A leucine on a helix of the target, a DUF2188 domain-containing protein from Rhodanobacteraceae, lay at the centre of the site approached by this nanobody (VHH). All structures and outcomes here were computed, and none was measured in an experiment.

Target sequence: MQRTILYVPFNASAHGQWTLRRNADLVGQFPTRDDAMRHALALITSIQNLPGHEVAIKVEEEDGVWRLA

Starting nanobody: QVQLQESGGGLVQAGGSLRLSCAASGNVSNIEIMGWYRQAPGKEREFVAGISRSGTTYYADSVKGRFTISRDNAKNTVYLQMNSLKPEDTAVYYCAVFERIGSGVVFRLKYWGQGTQVTVSS

The predicted pose of the binder on its target:
Amino acid sequence: MQRTILYVPFNASAHGQWTLRRNADLVGQFPTRDDAMRHALALITSIQNLPGHEVAIKVEEEDGVWRLA
Amino acid sequence: QVQLQESGGGLVQAGGSLRLSCAASGNVSNIEIMGWYRQAPGKEREFVAGISRSGTTYYADSVKGRFTISRDNAKNTVYLQMNSLKPEDTAVYYCAVFERIGSGVVFRLKYWGQGTQVTVSS
Repeated sequence: MQRTILYVPFNASAHGQWTLRRNADLVGQFPTRDDAMRHALALITSIQNLPGHEVAIKVEEEDGVWRLA
Repeated sequence: QVQLQESGGGLVQAGGSLRLSCAASGNVSNIEIMGWYRQAPGKEREFVAGISRSGTTYYADSVKGRFTISRDNAKNTVYLQMNSLKPEDTAVYYCAVFERIGSGVVFRLKYWGQGTQVTVSS
């Protein structure tokens, strides 16, 4: 069973980019968390359709607590 | 378990409008994100729009500005207002629900509706 986690880390920097990671791999960088989330939502079904794959989205909140969206 | 009931699909001319609805019932207390995906013949299912419990909206680039997603939390119902429809919007539209799983904040796309056909004629 393959597991894929789409991570959206919290971006505390005023000048930084919000990122989306597929497990350890950088998928993209975005100007807002909403853009990163949109991209994650767009990817999730293509990953779920792969045989034996599970996928979830984890979102880091400002307080350092990770939540799956 | 969560049951999803879609409605509002149909045949419409290009430039027209349709409004889709999807009502969730059953064990709805853990629903976090509701949204819409679509699948045209011979293509993979693709994201259209989503809305969180707090009201944050997400749109695919292809529909931004034309489609509006909204949600009535009291009725556990999501709506998709589709304006300025184009033939390329023709697809089966599926309601989708991300459910919070367990004691932590774990959201998984777990429930799909049966789909409602939207056909846009030129």

Numbering is sequential along each chain, without an antibody scheme. The leucine, target L41, met binder Y37, F47, Y58 and F98. CDR3 reached towards the target's C-terminal end.

## Mutant 1

The edit was V to R at position 105, in CDR3, where the valine packed against target R67. It was predicted to enhance affinity and was carried forward. The arginine formed a salt bridge with target E61, packed on V59 and E61, and made a backbone hydrogen bond with V59. Binder F107 also reached V59. A long, positive side chain probably suited this acidic spot.

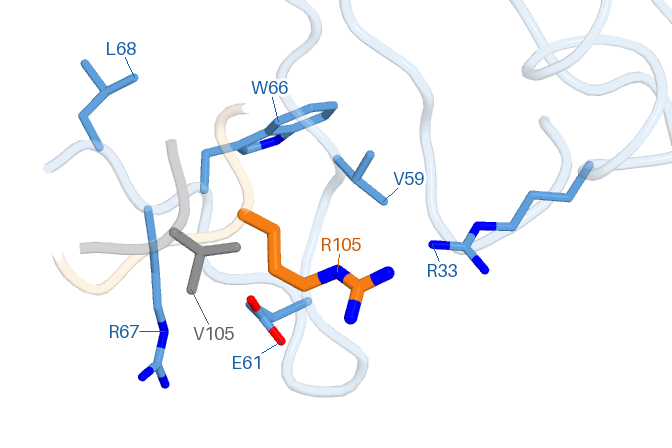
V to R at position 105 near target V59, E61 and R67, with the old side chain gray, the new one orange and target residues blue. Throughout, dashed lines are the polar contacts of just the one model drawn; some don't hold up in repeat predictions, and the text doesn't count them.

## Mutant 2

The edits were I to Y at position 33 (CDR1), Y to F at 59 (CDR2) and R to K at 105. I33 grazed target M37 and L41, Y59 grazed R38, and R105 engaged V59 and E61. Predicted binding worsened. Y33 packed on M37 and F59 still grazed R38, while K105 kept only the backbone bond. Losing the E61 salt bridge may have contributed.

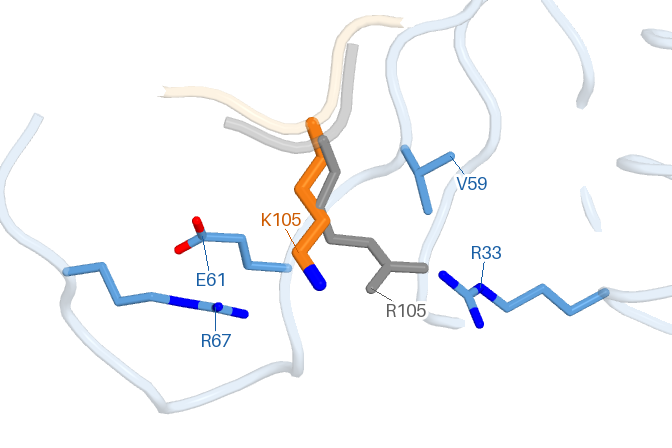
R to K at position 105, with target V59 and E61.

## Mutant 3

The edit was V to I at position 106, in CDR3, where the valine lay against target K58 and L68. Compared with the best design so far, modelled affinity was about the same, and the edit was not kept. The isoleucine touched K58 alone, so its extra carbon apparently added little.

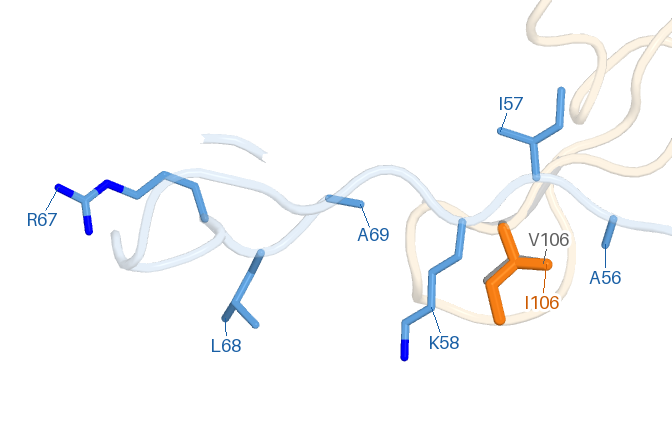
V to I at position 106, with target K58 and L68.

## Mutant 4

Two CDR3 edits came together, F to Y at position 98 and G to F at 102. F98 packed on target L41 and I44, while G102 had no steady contact. The pair was predicted to reduce affinity. No reliable pose emerged, leaving open whether the added hydroxyl or the loss of a flexible glycine was responsible.

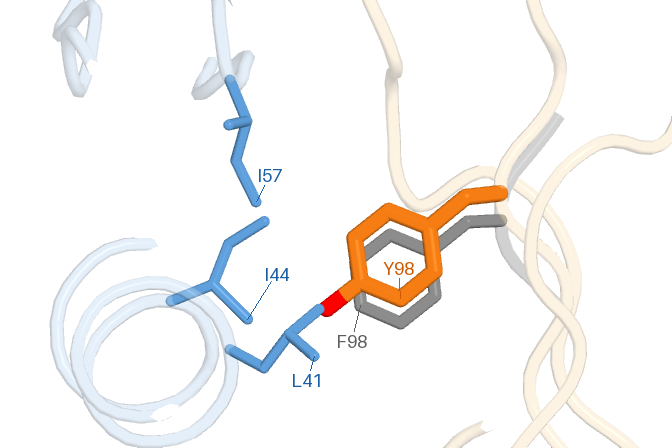
F to Y at position 98, with target L41 and I44.

## Mutant 5

The edit was L to W at position 109, in CDR3. The leucine packed on target I44, and its backbone hydrogen-bonded to Q48. Computed binding worsened, and the mutant could not be placed confidently. The indole may have been too bulky to sit against the helix.

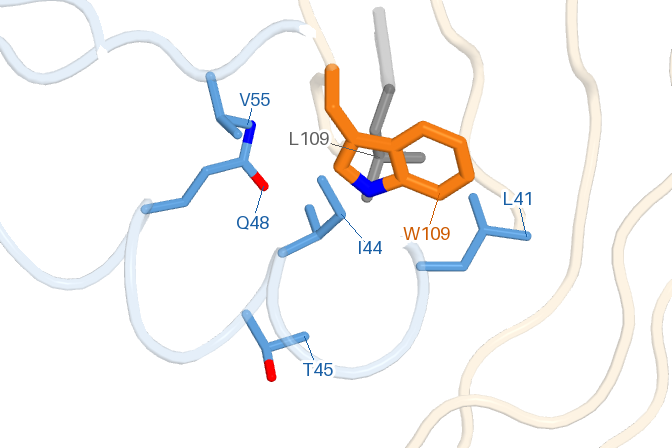
L to W at position 109, with target I44 and Q48.

## Mutant 6

The edits were R to E at position 105, F to M at 107 and R to W at 108. R105 and R108 formed salt bridges with target E61 and E54 respectively. F107 packed on M37 and V59 and paired backbones with I57. Against the best design so far, this mutant showed a predicted loss of affinity. E105 only brushed I57 and R67, M107 kept just the backbone bond, and W108 lay across R3, E54, V55 and A56. The new packing probably could not replace the lost charge pairing.

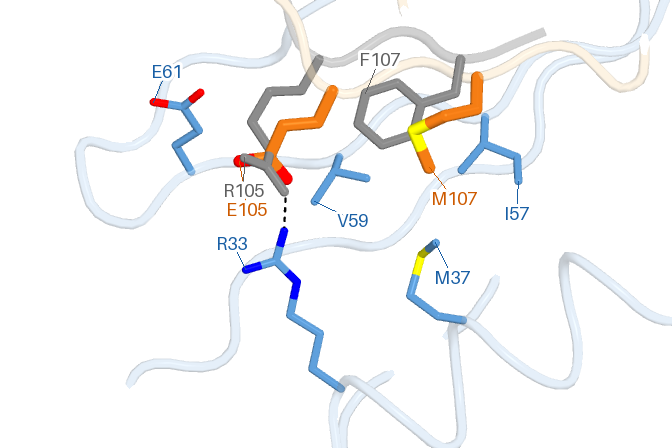
R to E at position 105 and F to M at 107, with target M37, I57, V59 and E61.

## Mutant 7

The edits were Y to R at position 58 (CDR2) and I to F at 101 (CDR3). Y58 covered target D34, M37 and L41, and I101 touched A69. The prediction was a large reduction in affinity, with no dependable pose. Arginine may have been a poor cover for the methionine and leucine, though its effect was not isolated.

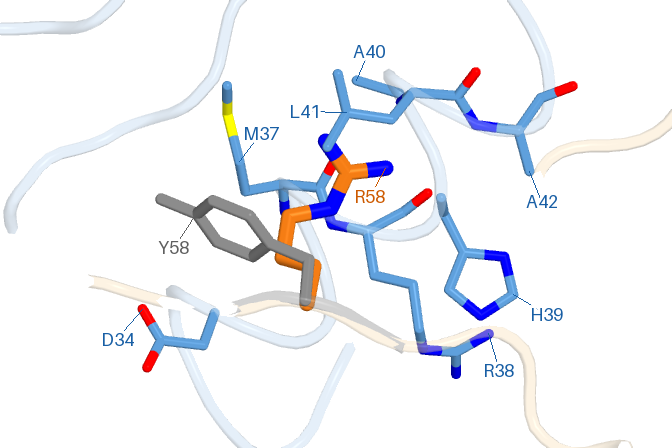
Y to R at position 58, laid onto the earlier design's pose, with target D34, M37, R38 and L41.

## Mutant 8

The edits were F to V at position 98, S to V at 103 and F to T at 107. F98 met target L41 and I44, S103 had no steady partner, and F107 met M37, I57 and V59. Modelled binding worsened sharply, and the pose was uncertain. Shrinking both rings plausibly left hydrophobic target surface uncovered.

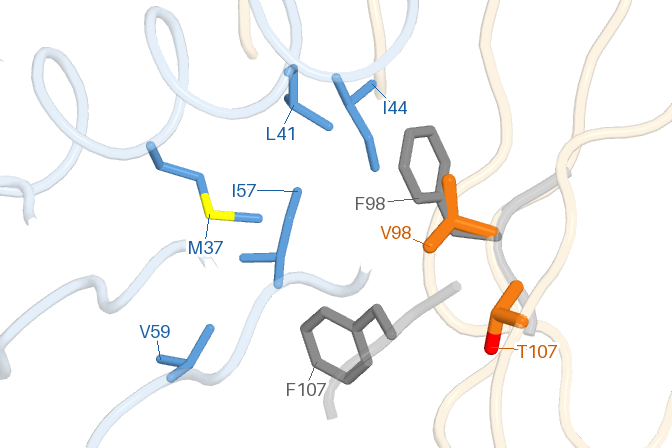
F to T at position 107 and F to V at 98, laid onto the earlier design's pose, with target M37, L41, I44 and V59.

## Mutant 9

The edits were F to Y at position 98, I to F at 101 and G to R at 102. F98 touched target L41 and I44, I101 touched A69, and G102 had no regular partner. Predicted affinity fell below that of the best design so far. Y98 and F101 kept those contacts, R102 found none, and binder R108 gained packing on A56. The contacts did not explain the loss.

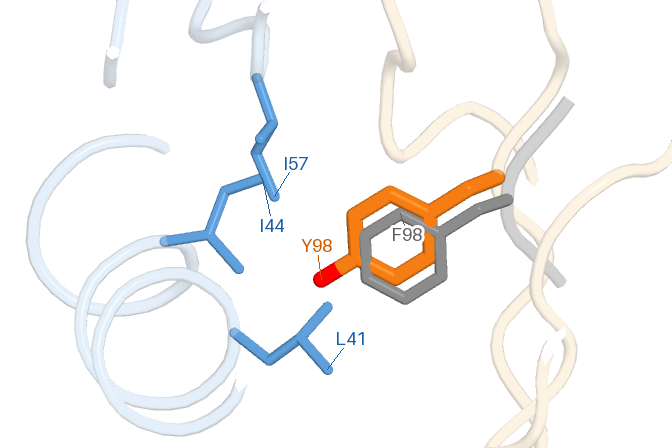
F to Y at position 98, with target L41, I44 and I57.

## Mutant 10

The edits were I to A at position 101, G to S at 102 and F to S at 107. I101 rested on target A69, G102 made no lasting contact, and F107 met M37, I57 and V59. The set was computed to reduce affinity and gave no trustworthy pose. Removing so much hydrophobic bulk from CDR3 was one possible cause.

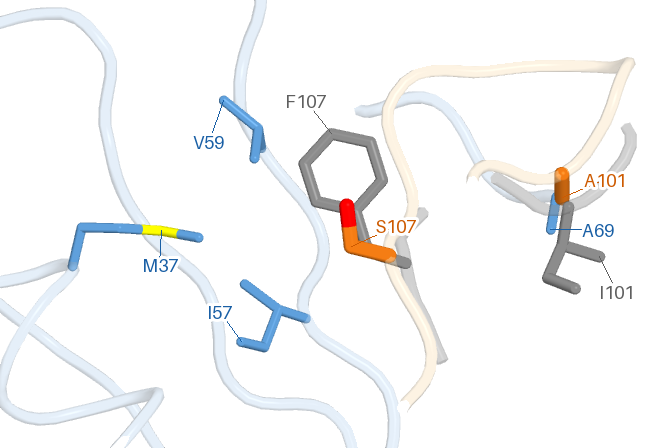
F to S at position 107 and I to A at 101, with target M37, V59 and A69.

## Mutant 11

The edit was V to E at position 106, where the valine touched target K58 and L68. Predicted binding held, and the edit was not kept. The glutamate packed on A56 without forming a salt bridge to K58, and binder R105 lost its packing on V59. The position appeared tolerant of quite different chemistry.

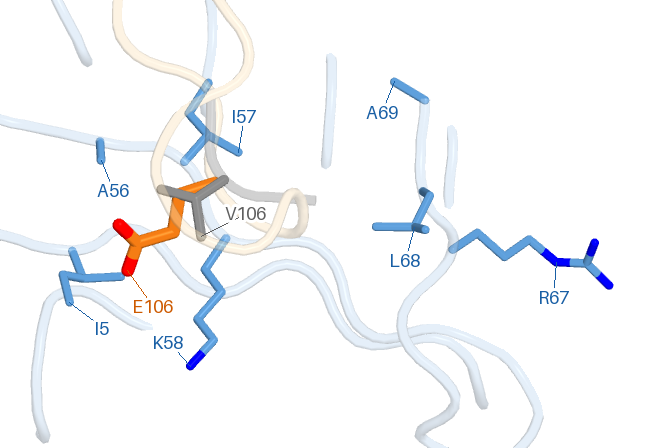
V to E at position 106, with target A56, K58 and L68.

## Mutant 12

The edits were I to N at position 33, Y to W at 59 and F to M at 107. I33 brushed target M37 and L41, Y59 brushed R38, and F107 met M37, I57 and V59. Relative to the best design so far, the mutant lost modelled affinity. N33 and W59 stayed marginal, while M107 packed on M37 and I57 and kept the backbone bond. Binder K64 also moved away from the like charge of target R38. These contacts offered no clear cause.

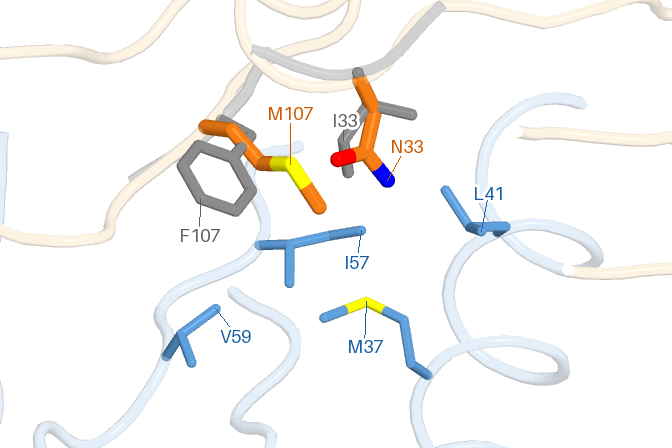
F to M at position 107 and I to N at 33, with target M37, L41 and I57.

## Mutant 13

The edits were G to A at position 102, V to S at 106 and L to G at 109. G102 had no steady contact, V106 touched target K58 and L68, and L109 met I44 and Q48. They were predicted to reduce affinity, and no pose was convincing. Glycine at 109 left nothing to pack on I44, a plausible but unisolated cause.

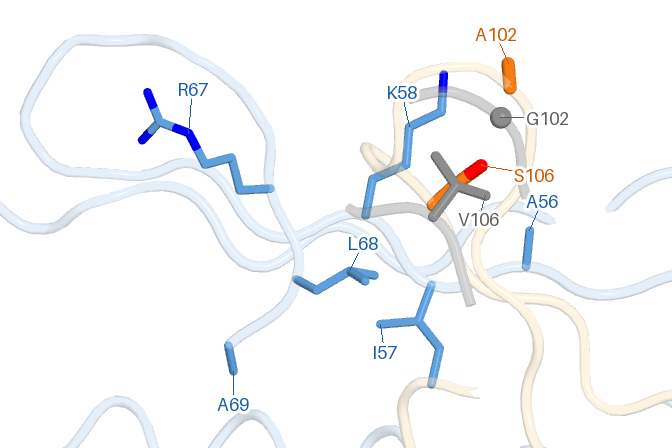
V to S at position 106 and G to A at 102, with target K58 and L68.

## Mutant 14

The edits were T to V at position 56 (CDR2), Y to F at 58 and R to N at 108. T56 grazed target D34, Y58 covered D34, M37 and L41, and R108 paired with E54. Computed binding worsened, with no reliable placement. Losing either the tyrosine hydroxyl or the charge facing E54 could have mattered.

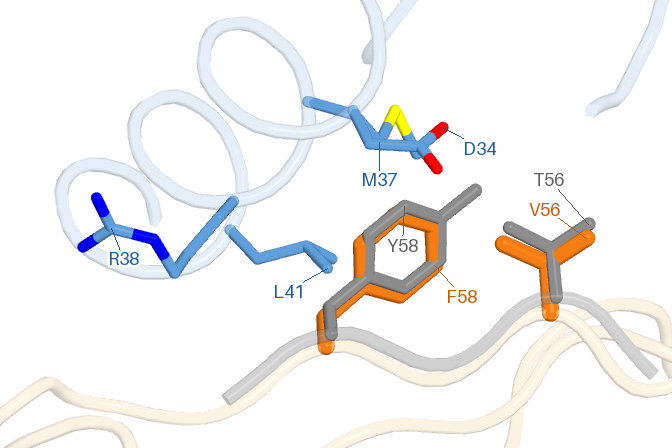
Y to F at position 58 and T to V at 56, with target D34, M37 and L41.

## Mutant 15

The edits were Y to S at position 58 and Y to F at 59. Y58 lay over target D34, M37 and L41, while Y59 scarcely reached R38. Predicted affinity was lower than for the best design so far. S58 only skimmed R38 and L41, and F59 remained peripheral. The lost packing at 58 was the likelier reason.

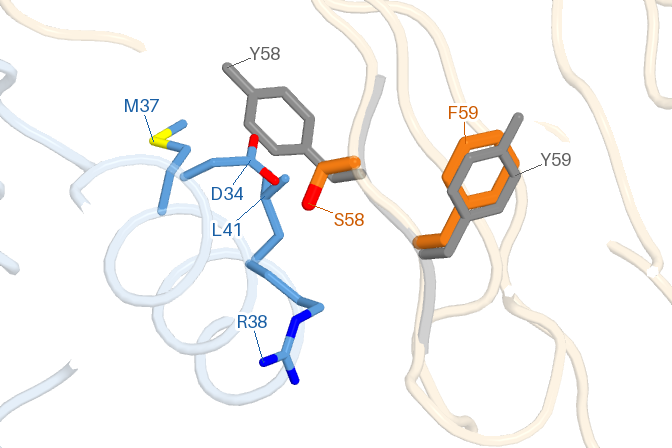
Y to S at position 58 and Y to F at 59, with target D34, M37, R38 and L41.

## Mutant 16

The edits were V to T at position 28 (CDR1) and F to L at 107. V28 had no steady contact, while F107 packed on target M37 and V59 and bonded to the I57 backbone. The pair was predicted to enhance affinity, and both edits were carried forward. T28 stayed off the interface, and L107 kept only the backbone bond. The contacts did not account for the gain, but the ring appeared dispensable.

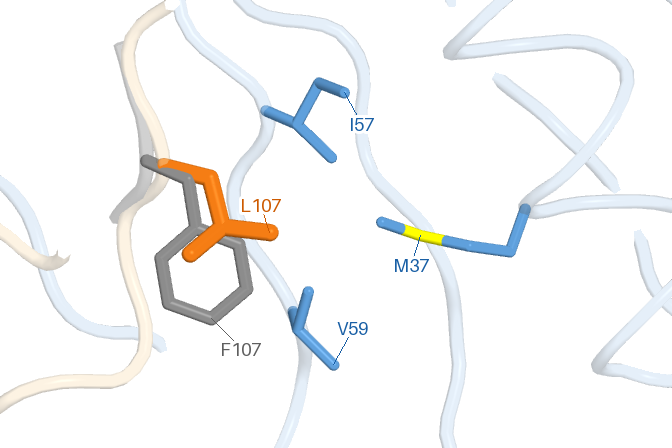
F to L at position 107, with target M37, I57 and V59.

## Mutant 17

The edits were S to K at position 103 and L to Y at 109. S103 had no regular partner, while L109 packed on target I44 and Q48 and hydrogen-bonded to Q48 through its backbone. Modelled binding worsened greatly, and no confident pose was found. As with tryptophan, a large ring may have fitted poorly at 109, though the lysine could have contributed.

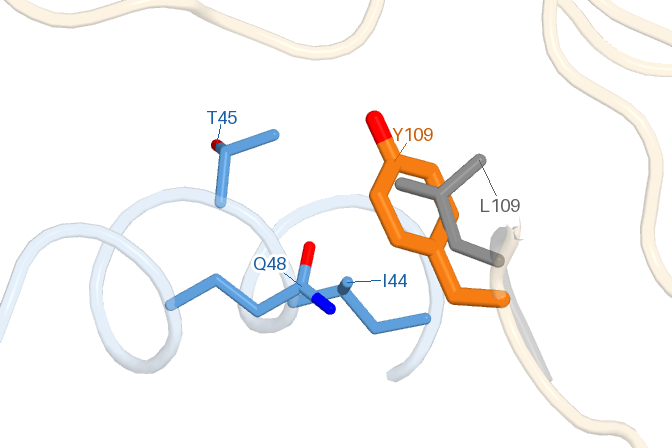
L to Y at position 109, with target I44, T45 and Q48.

## Mutant 18

The edits were E to D at position 32 (CDR1), S to P at 103 and V to I at 106. E32 and S103 had no steady contacts, and V106 touched target K58. Compared with the best design so far, the mutant showed a large predicted gain in affinity, and all its edits were kept. D32 and P103 stayed off the target, I106 still touched K58, and binder I33 now packed on L41. Isoleucine at 106 had been neutral alone, so proline may have helped by stiffening CDR3, but no mutant isolated it.

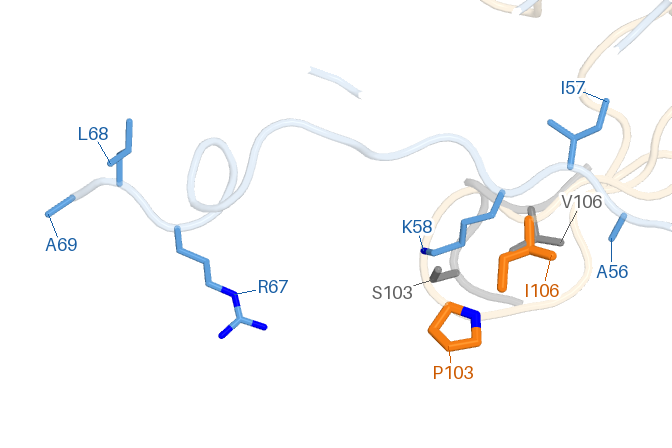
V to I at position 106 and S to P at 103, with target K58 and neighbouring residues.

## What the target wanted

Mutant 18 was the best design overall, carrying T28, D32, P103, R105, I106 and L107. Its predicted binding was far better than the start's, with a moderately confident interface.

Final sequence: QVQLQESGGGLVQAGGSLRLSCAASGNTSNIDIMGWYRQAPGKEREFVAGISRSGTTYYADSVKGRFTISRDNAKNTVYLQMNSLKPEDTAVYYCAVFERIGPGRILRLKYWGQGTQVTVSS

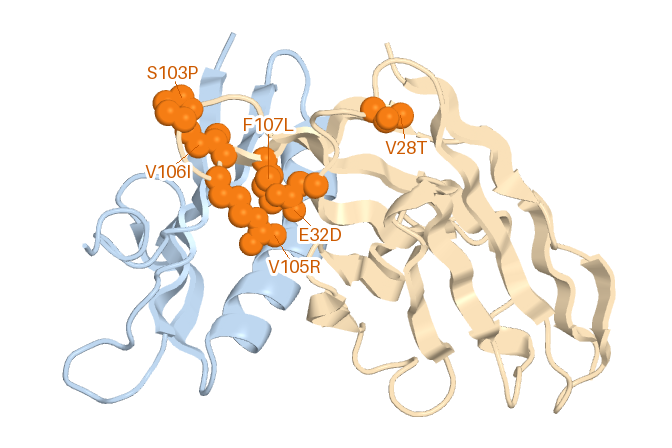
The final complex, with the target pale blue, the binder pale orange and side chains that differ from the start as orange spheres.

The predictions favored hydrophobic cover for the target helix, with binder I33, F47, Y58 and F98 around L41, and F98 and L109 on I44. In the framework, Y37 hydrogen-bonded to the L41 backbone, W112 packed on T45 and D61 paired with R38, although none of these was edited.

Along the target strand, they favored backbone bonds from binder 105 and 107 to V59 and I57, with arginines at 105 and 108 facing E61 and E54. Arginine at 105 was the only edit to improve predicted binding alone, though in the final model it packed on E61 without the salt bridge. Leucine served at 107, and 106 accepted valine, isoleucine or glutamate.

The predictions disfavored large aromatics at 109, small polar residues at 107, and replacing Y58, F98 or G102. Most of that evidence came from combined edits, so it was less certain for any single position.